# Antibody Fv variants against an Actinomycetes Rieske domain-containing protein

Target, a Rieske domain-containing protein from Actinomycetes (residues unprefixed): MSDTEEGWCALTDASEVEEDDVVCVNLRGHAYAVFNIGGDYYVTDDCCTHQEASLSEGYVQDDTVECPRHQGVFHIPTGKAMGPPLTRPLRVHQARVDHGKVWVRVSE

Starting Fv (heavy chain H:, light chain L:, each numbered sequentially): VH: QVQLVQSGAEVKKPGASVKVSCKAFGYTFTRYYIHWVRQAPGQGLEWVGWIKASSGETNYAQKFQGRVTMTRDTSISTAYMELSRLRSDDTAVYYCARSSNIRHTMSIWGQGTMVTVSS VL: DIQMTQSPSSVSASVGDRVTIACRASESIRNYLNWYQQRPGKAPQLLIYAASKLRSGVPSRFSGSGSGTDFTLTINSLQPEDFATYYCQQSYSSTGTFGGGTKLEIK

Structure prediction before any mutation:
Amino acid sequence: MSDTEEGWCALTDASEVEEDDVVCVNLRGHAYAVFNIGGDYYVTDDCCTHQEASLSEGYVQDDTVECPRHQGVFHIPTGKAMGPPLTRPLRVHQARVDHGKVWVRVSE
Amino acid sequence: QVQLVQSGAEVKKPGASVKVSCKAFGYTFTRYYIHWVRQAPGQGLEWVGWIKASSGETNYAQKFQGRVTMTRDTSISTAYMELSRLRSDDTAVYYCARSSNIRHTMSIWGQGTMVTVSS
Amino acid sequence: DIQMTQSPSSVSASVGDRVTIACRASESIRNYLNWYQQRPGKAPQLLIYAASKLRSGVPSRFSGSGSGTDFTLTINSLQPEDFATYYCQQSYSSTGTFGGGTKLEIK
Repeated sequence: MSDTEEGWCALTDASEVEEDDVVCVNLRGHAYAVFNIGGDYYVTDDCCTHQEASLSEGYVQDDTVECPRHQGVFHIPTGKAMGPPLTRPLRVHQARVDHGKVWVRVSE
Repeated sequence: QVQLVQSGAEVKKPGASVKVSCKAFGYTFTRYYIHWVRQAPGQGLEWVGWIKASSGETNYAQKFQGRVTMTRDTSISTAYMELSRLRSDDTAVYYCARSSNIRHTMSIWGQGTMVTVSS
Repeated sequence: DIQMTQSPSSVSASVGDRVTIACRASESIRNYLNWYQQRPGKAPQLLIYAASKLRSGVPSRFSGSGSGTDFTLTINSLQPEDFATYYCQQSYSSTGTFGGGTKLEIK
């Protein structure tokens, strides 16, 4: 509800993220990938951990995203690397939907 | 409401150029692609190309390479398609459509712009 | 470019009938297949995305299936408003290739 809770920032209207798709949102110089998976919203870093590639340009299947550069797959809700060539998980940020907006908890 | 509003009908002679506009309302213009799709009378849908609103990057169907230019003005949330060296078989309704980033689903369409090329 | 082949090009059917429309891609497009309905004189409207997912507000008599190269749109119990032209569109590559369309006419 409140945008005054510690560390929460609005990213975008929830309606701007089509179901089973993603948008890239820049906030304070950082690029976030905002996923809408079956009506549930997830926020990750947009930059793939394997090769600097934009995950908002990748391929979504169910609750996974495939990196466009090397086809590495992450589990969106947890950031888990789903096998080679990936070795490190994707950072998944605390997120919530409130009053029709997607909020992210930013860390310093 | 989210919508795309296109410029009005155009009548052109062969050899001329036409520039169609597509103004976006109700969403963040720079977060999506704009596709252009045309339909000649009685014919199917033909993809012309897309522009990524944030960067201005374009991708054109091979058939239109060298004759089409897509641009946008982010300050007024408007995309443009210019088609040059028109000929009679360019007569069509030209649609703009907003597409999502990964799936490129064209969920929001403009009303269409009739371009008639007649000698 | 990925080629999309749609069949049949036209079909005549009656209200209440079940109609199936096929779409084939020249190479695998996974589930990146969209279906559009176009009524005469109107812009196309999205019906189905990701091969099988209905756009919000689309009646449940519409369904989509398939993956890879072979896809099907099915309309159960046709209604008068369903007589239109239907297009598949692949969105796997950076080009947005459409099938040739299927015109559904009242018998």

All structures and binding outcomes reported here were computational predictions, and none was measured.

## Heavy-chain loops at target Glu16 and Asp21

Candidate 1 carried H:p.Arg31His + H:p.Ile102Thr. In the starting design, H:Arg31 hydrogen-bonded to Thr12 and formed a salt bridge with Glu16, while H:Ile102 lay against Val22 and Ser56 through Tyr59 and bonded to Asp21 through its backbone. Carrying both mutations, the binder was greatly improved in predicted binding and became the incumbent. H:His31 hydrogen-bonded to Glu16 and rested against Val23, and H:Thr102 added bonds to the Gly58 and Val60 backbone. A small hydroxyl side chain may have suited this exposed backbone, although neither mutation was tested alone.

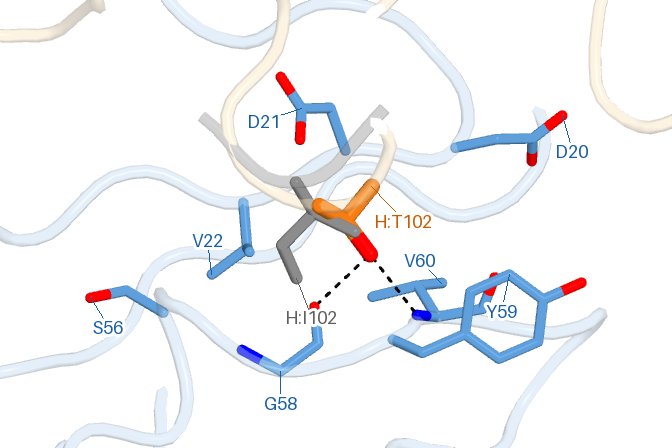
H:p.Ile102Thr, with the old side chain in gray, the new one in orange, and target residues including Asp21, Gly58 and Val60 in blue. Here and below, any dashes link polar atoms that lie close in one sampled model; only those that persist from model to model count as bonds in the text.

Candidate 2 introduced H:p.Tyr32Asp + H:p.Asn101Arg. H:Tyr32 had bonded to the Glu16 and Glu18 backbone and covered Val23, and H:Asn101 had bonded to Asp21 and the Val22 backbone. Relative to the incumbent, the pair was predicted to bind far worse. No reliable model of the complex emerged, so contacts could not explain the loss, though repulsion between H:Asp32 and the target glutamates was plausible.

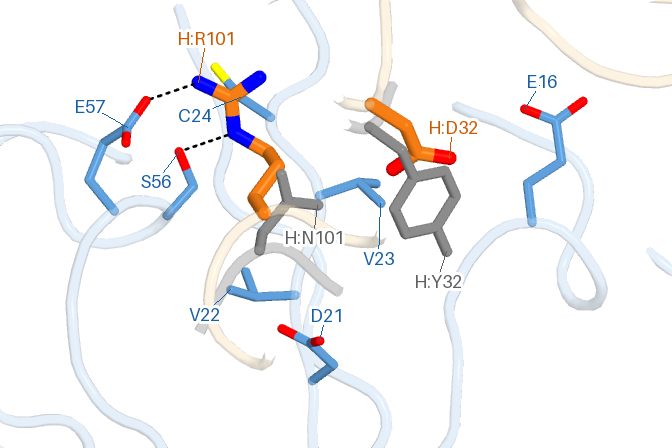
H:p.Tyr32Asp + H:p.Asn101Arg, shown with target Glu16, Asp21, Val22 and Val23.

Candidate 3 combined H:p.Tyr32Trp + L:p.Arg30Ser + L:p.Tyr49Phe. Besides H:Tyr32, it replaced L:Arg30, which had paired with Glu66, and L:Tyr49, which had hydrogen-bonded to Asp20. Computed binding after these mutations was weaker. H:Trp32 contacted Glu16 and Glu18 without the backbone bonds, L:Ser30 bonded to Gln61, and L:Phe49 lay against Glu19. Any of the lost polar contacts could have contributed.

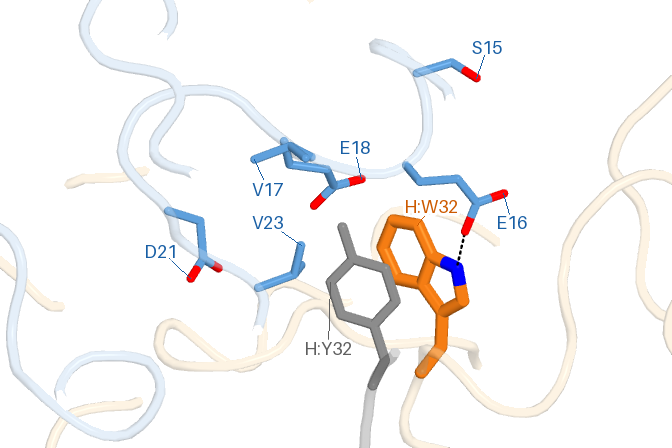
H:p.Tyr32Trp beside target Glu16, Glu18 and Val23.

Candidate 4, H:p.Tyr32Val + H:p.Asn101Ser, again replaced the residues bonded to the Glu16, Glu18 and Val22 backbone. With this pair, the binder was severely impaired in modelled binding. H:Ser101 bonded to the Val22 and Ser56 backbone, but H:Val32 made no persistent contact, and the bond from H:His31 to Glu16 disappeared. Valine was probably too short to stand in for tyrosine, though its effect was not isolated.

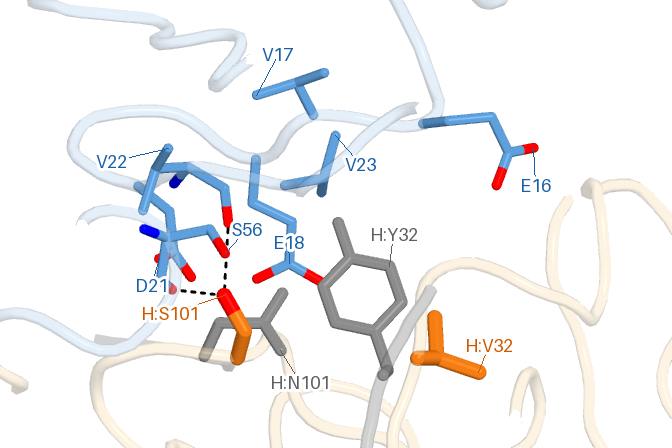
H:p.Tyr32Val + H:p.Asn101Ser with target Glu16, Glu18, Val22 and Ser56.

## CDR-H3 along the acidic stretch

Candidate 5 carried H:p.Thr105Arg + H:p.Ser107Ile + L:p.Tyr32Ile. H:Thr105 had lacked a stable target contact, H:Ser107 had hydrogen-bonded to Glu18, and L:Tyr32 had rested on Tyr59. Relative to the incumbent, this set was predicted to bind better, and all three mutations were carried forward. H:Arg105 formed a salt bridge with Asp21 and bonded to the Glu19 and Asp20 backbone, while H:Ile107 and L:Ile32 lay against Glu18 and Tyr59, respectively. Adding a positive charge beside this acidic stretch was a plausible, but not isolated, source of the gain.

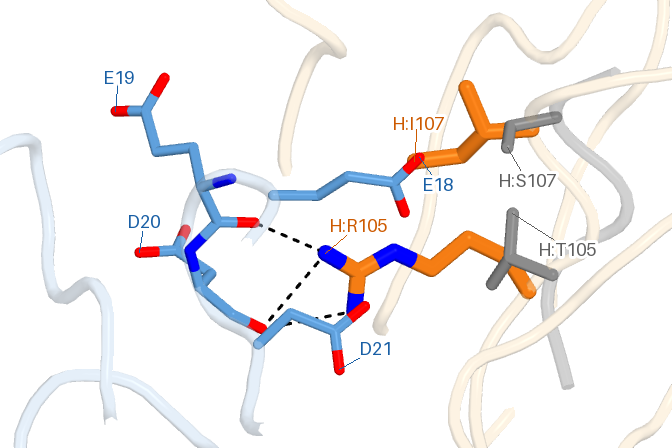
H:p.Thr105Arg + H:p.Ser107Ile alongside target Glu18, Glu19, Asp20 and Asp21.

Candidate 6, H:p.Arg103Gln, removed an arginine that lay against Tyr59 and paired with Glu66. Predicted binding after the mutation was about the same, and the incumbent was retained. H:Gln103 bonded to the Val60 backbone, which may have offset the lost salt bridge.

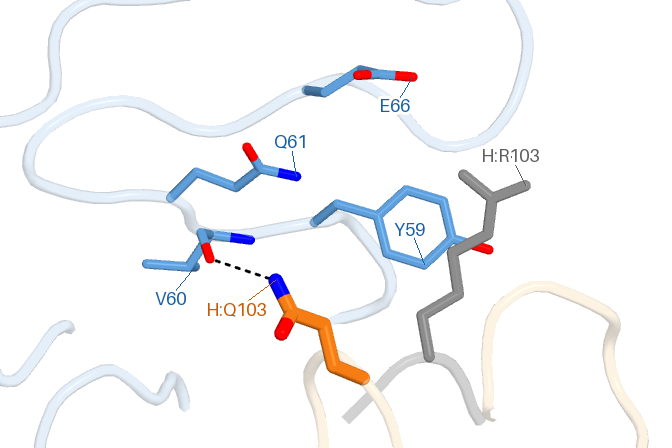
H:p.Arg103Gln near target Tyr59, Val60 and Glu66.

Candidate 7 introduced H:p.Tyr27Phe + H:p.Ser100Phe. H:Tyr27 had only grazed Glu16, and H:Ser100 had hydrogen-bonded to Asp21. Carrying the two phenylalanines, the binder was greatly impaired in computed binding. H:Phe27 remained peripheral, whereas H:Phe100 pressed against Glu16 through Glu18 and Asp21 through Val23, and H:His104 lost its Tyr59 contact and Val60 bond. The bulky ring may have displaced the loop.

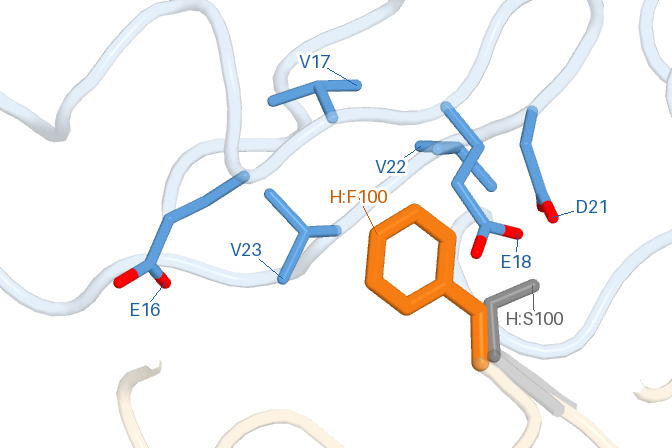
H:p.Ser100Phe among target Glu16, Glu18, Asp21 and Val23.

## Both chains around target Asp20 and Tyr59

Candidate 8, L:p.Tyr49Lys, replaced the framework tyrosine that lay against Asp20 and hydrogen-bonded to it. Relative to the incumbent, it was expected to bind worse. L:Lys49 nevertheless formed a salt bridge with Asp20 and bonded to the Glu19 backbone, but H:Arg105 lost its salt bridge with Asp21. The two cations may have competed for the same acidic patch.

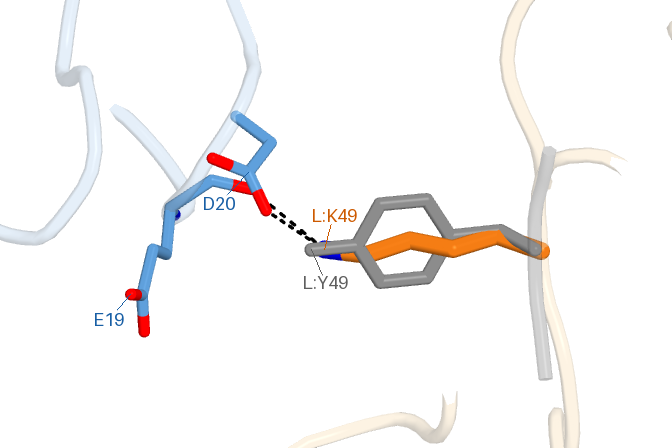
L:p.Tyr49Lys beside target Glu19 and Asp20.

Candidate 9 carried H:p.His104Met + H:p.Ile108His. H:His104 had nestled against Asp21, Tyr59 and Val60, bonding to Asp21 and the Val60 backbone, and H:Ile108 had brushed Glu18. Modelled binding after these mutations was essentially the same, and neither was kept. H:Met104 preserved the packing without the hydrogen bonds, and H:His108 bonded to Glu18, so losses and gains may have balanced.

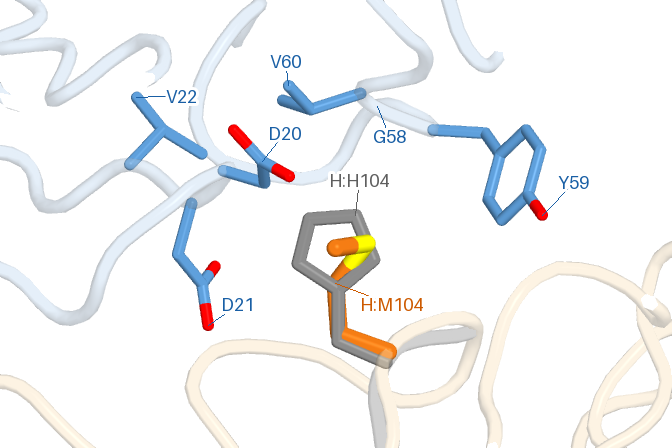
H:p.His104Met with target Asp21, Tyr59 and Val60.

Candidate 10, H:p.Ile108Val + L:p.Ala50Lys, changed residues in marginal contact with Glu18 and Tyr59, respectively. With these mutations, the binder fell below the incumbent in predicted binding. H:Val108 made no lasting contact, while L:Lys50 lay on Tyr59 and bonded to the Asp20 and Val60 backbone. These contacts did not explain the decline.

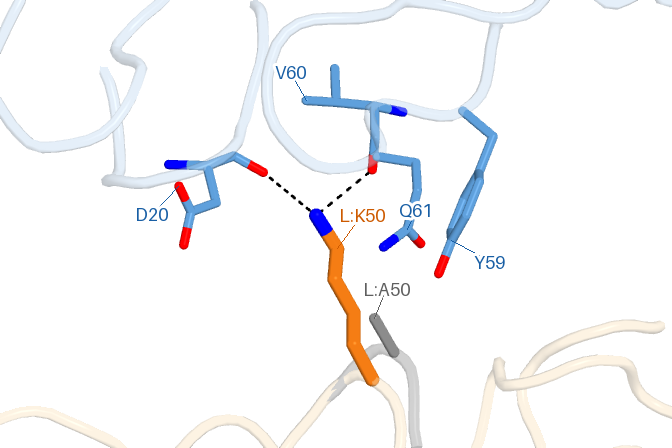
L:p.Ala50Lys near target Asp20, Tyr59 and Val60.

Candidate 11 combined H:p.His31Phe + L:p.Ile32Tyr. H:His31 had hydrogen-bonded to Glu16, and L:Ile32 had rested on Tyr59. Relative to the incumbent, the pair was predicted to bind about equally and was not adopted. H:Phe31 covered Glu16, Val23 and Val25, and L:Tyr32 added a bond to Glu66, which lost its salt bridge with H:Arg103. Nonpolar packing may have compensated for the lost polar contacts.

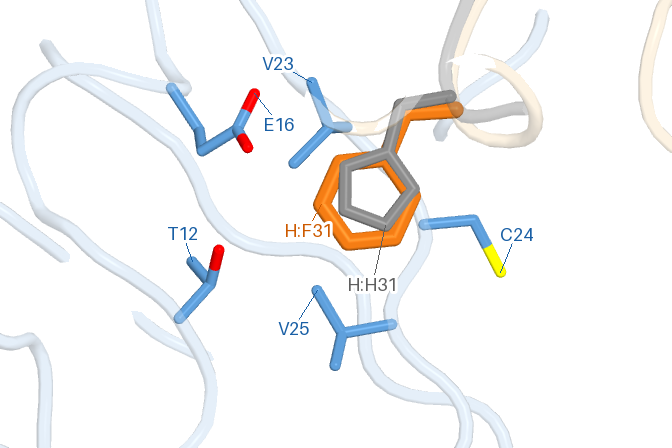
H:p.His31Phe beside target Glu16, Val23 and Val25.

Candidate 12, L:p.Lys53Gln, neutralized a lysine that formed salt bridges with Asp20 and Asp62. Computed binding after the mutation was weaker. L:Gln53 held no steady contact, suggesting that the positive charge was what engaged these aspartates.

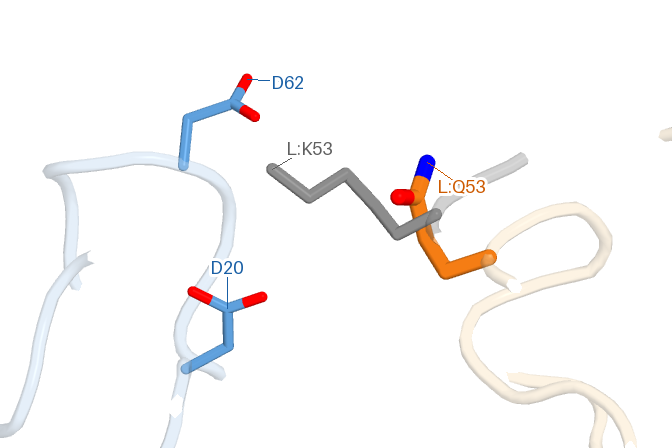
L:p.Lys53Gln with target Asp20 and Asp62.

Candidate 13 carried H:p.Ser100Arg + H:p.His104Phe + H:p.Ile107Ser. H:Ser100 and H:His104 had both bonded to Asp21, the latter also to the Val60 backbone, and H:Ile107 had lain against Glu18. Carrying all three, the binder was impaired in modelled binding. H:Arg100 reached Val22, Val23 and Ser56 and paired with Glu57, H:Phe104 kept only the packing, and H:Ser107 bonded to Glu18. H:Arg105 lost its Asp21 salt bridge. As in candidate 7, bulk at H:100 may have disturbed neighboring loop contacts.

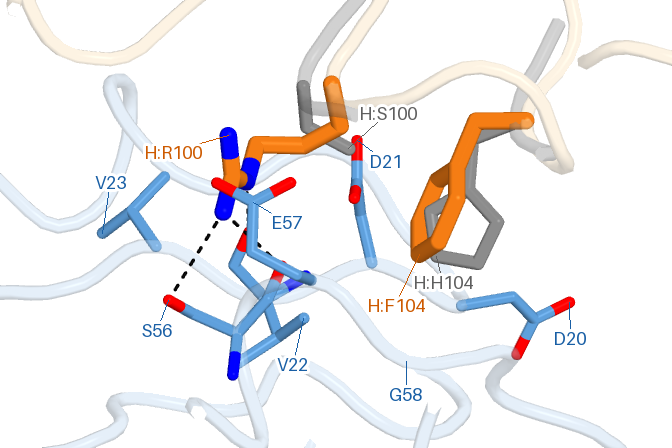
H:p.Ser100Arg + H:p.His104Phe among target Asp21, Val22, Ser56 and Glu57.

Candidate 14, L:p.Asn31Leu, replaced an asparagine hydrogen-bonded to Tyr59 and Gln61. Relative to the incumbent, it was expected to bind about the same and was not retained. L:Leu31 only skimmed both residues, so those bonds probably contributed little net binding energy.

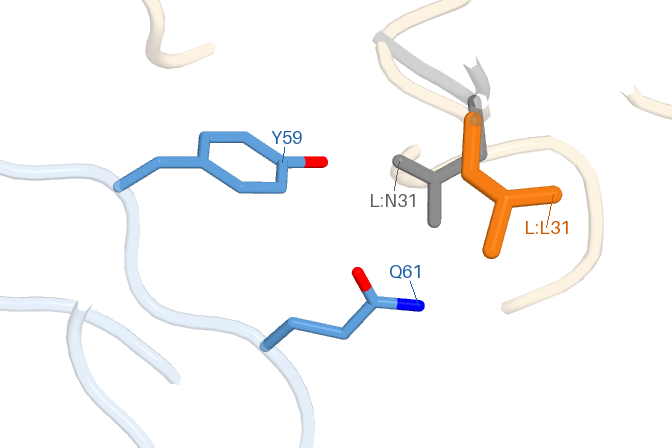
L:p.Asn31Leu near target Tyr59 and Gln61.

## The target edge at Glu16 and Glu18

Candidate 15 introduced H:p.Ile107Ser alone, where the isoleucine had lain against Glu18. Predicted binding after the mutation was stronger, and this candidate became the incumbent. The restored H:Ser107 hydrogen-bonded to Glu18, and H:Arg105 gained packing against Asp21. A hydroxyl probably suited the carboxylate better than a hydrocarbon did. The result also suggested that candidate 5 had improved despite H:Ile107, and that candidate 13 had declined because of its other mutations.

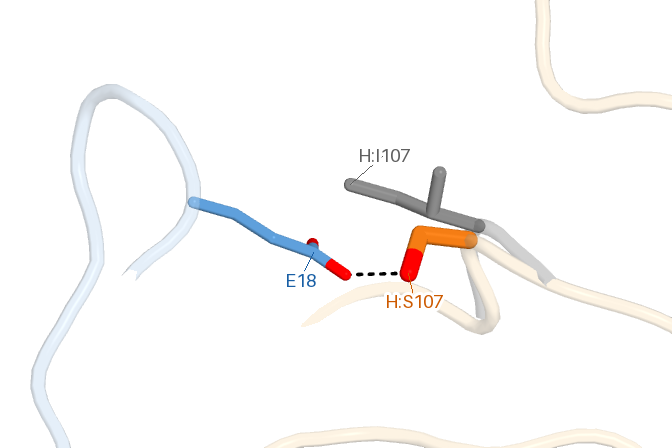
H:p.Ile107Ser beside target Glu18.

Candidate 16, H:p.Tyr32Ala, truncated the tyrosine that bonded to the Glu16 backbone and covered Val23. Carrying the alanine, the binder was impaired in computed binding relative to the incumbent. H:Ala32 made no persistent contact, although H:Tyr27 now lay against Glu16. Consistent with the aspartate, tryptophan and valine candidates, this single mutation suggested that the site favored tyrosine's combination of ring and hydroxyl.

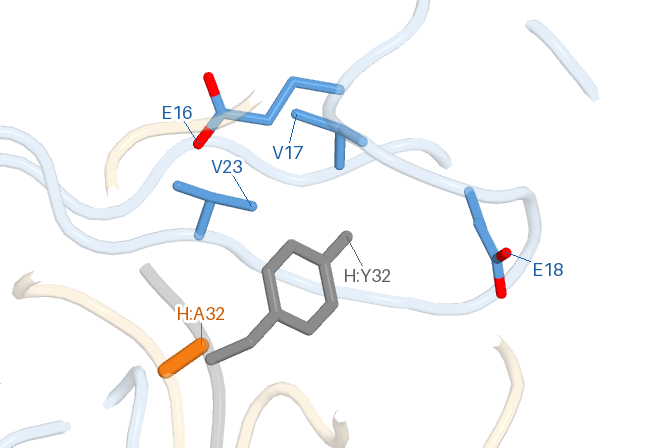
H:p.Tyr32Ala with target Glu16, Glu18 and Val23.

## The whole interface

Candidate 15 was the best design overall and was predicted to bind far better than the start, from which it differed by H:p.Arg31His + H:p.Ile102Thr + H:p.Thr105Arg + L:p.Tyr32Ile.

Final sequence: VH: QVQLVQSGAEVKKPGASVKVSCKAFGYTFTHYYIHWVRQAPGQGLEWVGWIKASSGETNYAQKFQGRVTMTRDTSISTAYMELSRLRSDDTAVYYCARSSNTRHRMSIWGQGTMVTVSS VL: DIQMTQSPSSVSASVGDRVTIACRASESIRNILNWYQQRPGKAPQLLIYAASKLRSGVPSRFSGSGSGTDFTLTINSLQPEDFATYYCQQSYSSTGTFGGGTKLEIK

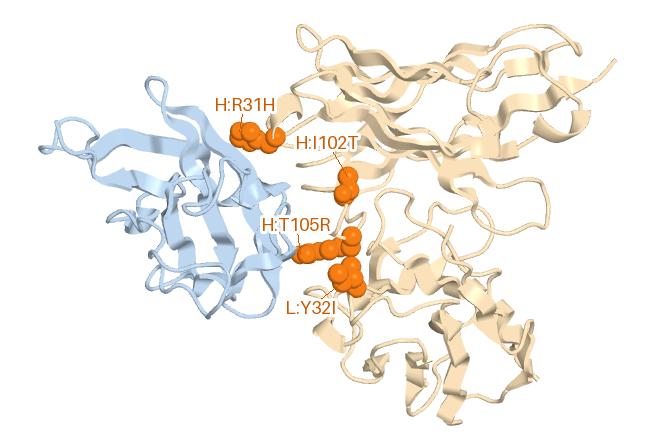
The final complex, with the target in pale blue, the binder in pale orange, and side chains that differ from the start as orange spheres.

The predictions favored well-placed cations and hydrogen-bond donors against this acidic surface. Single mutations supported tyrosine at H:32 for the Glu16 backbone and Val23, serine at H:107 for Glu18, tyrosine at L:49 for Asp20, and lysine at L:53 near Asp20 and Asp62. Arginine at H:105 facing Asp21, histidine at H:31 and threonine at H:102 were favored only as parts of combinations. Salt bridges from H:Lys52 to Glu57, H:Arg98 to Glu18 and L:Arg30 to Glu66 were present in the best model but were not tested individually. H:103 and L:31 tolerated the substitutions tried.

The predictions argued against replacing H:Tyr32, neutralizing L:Lys53, placing isoleucine against Glu18 and, less directly, enlarging H:Ser100. Extra positive charge was not enough in itself: lysine at L:49 or L:50 and arginine at H:100 or H:101 all occurred in candidates with weaker predicted binding. New contacts appeared least useful when they came at the expense of the CDR-H3 network around Asp21.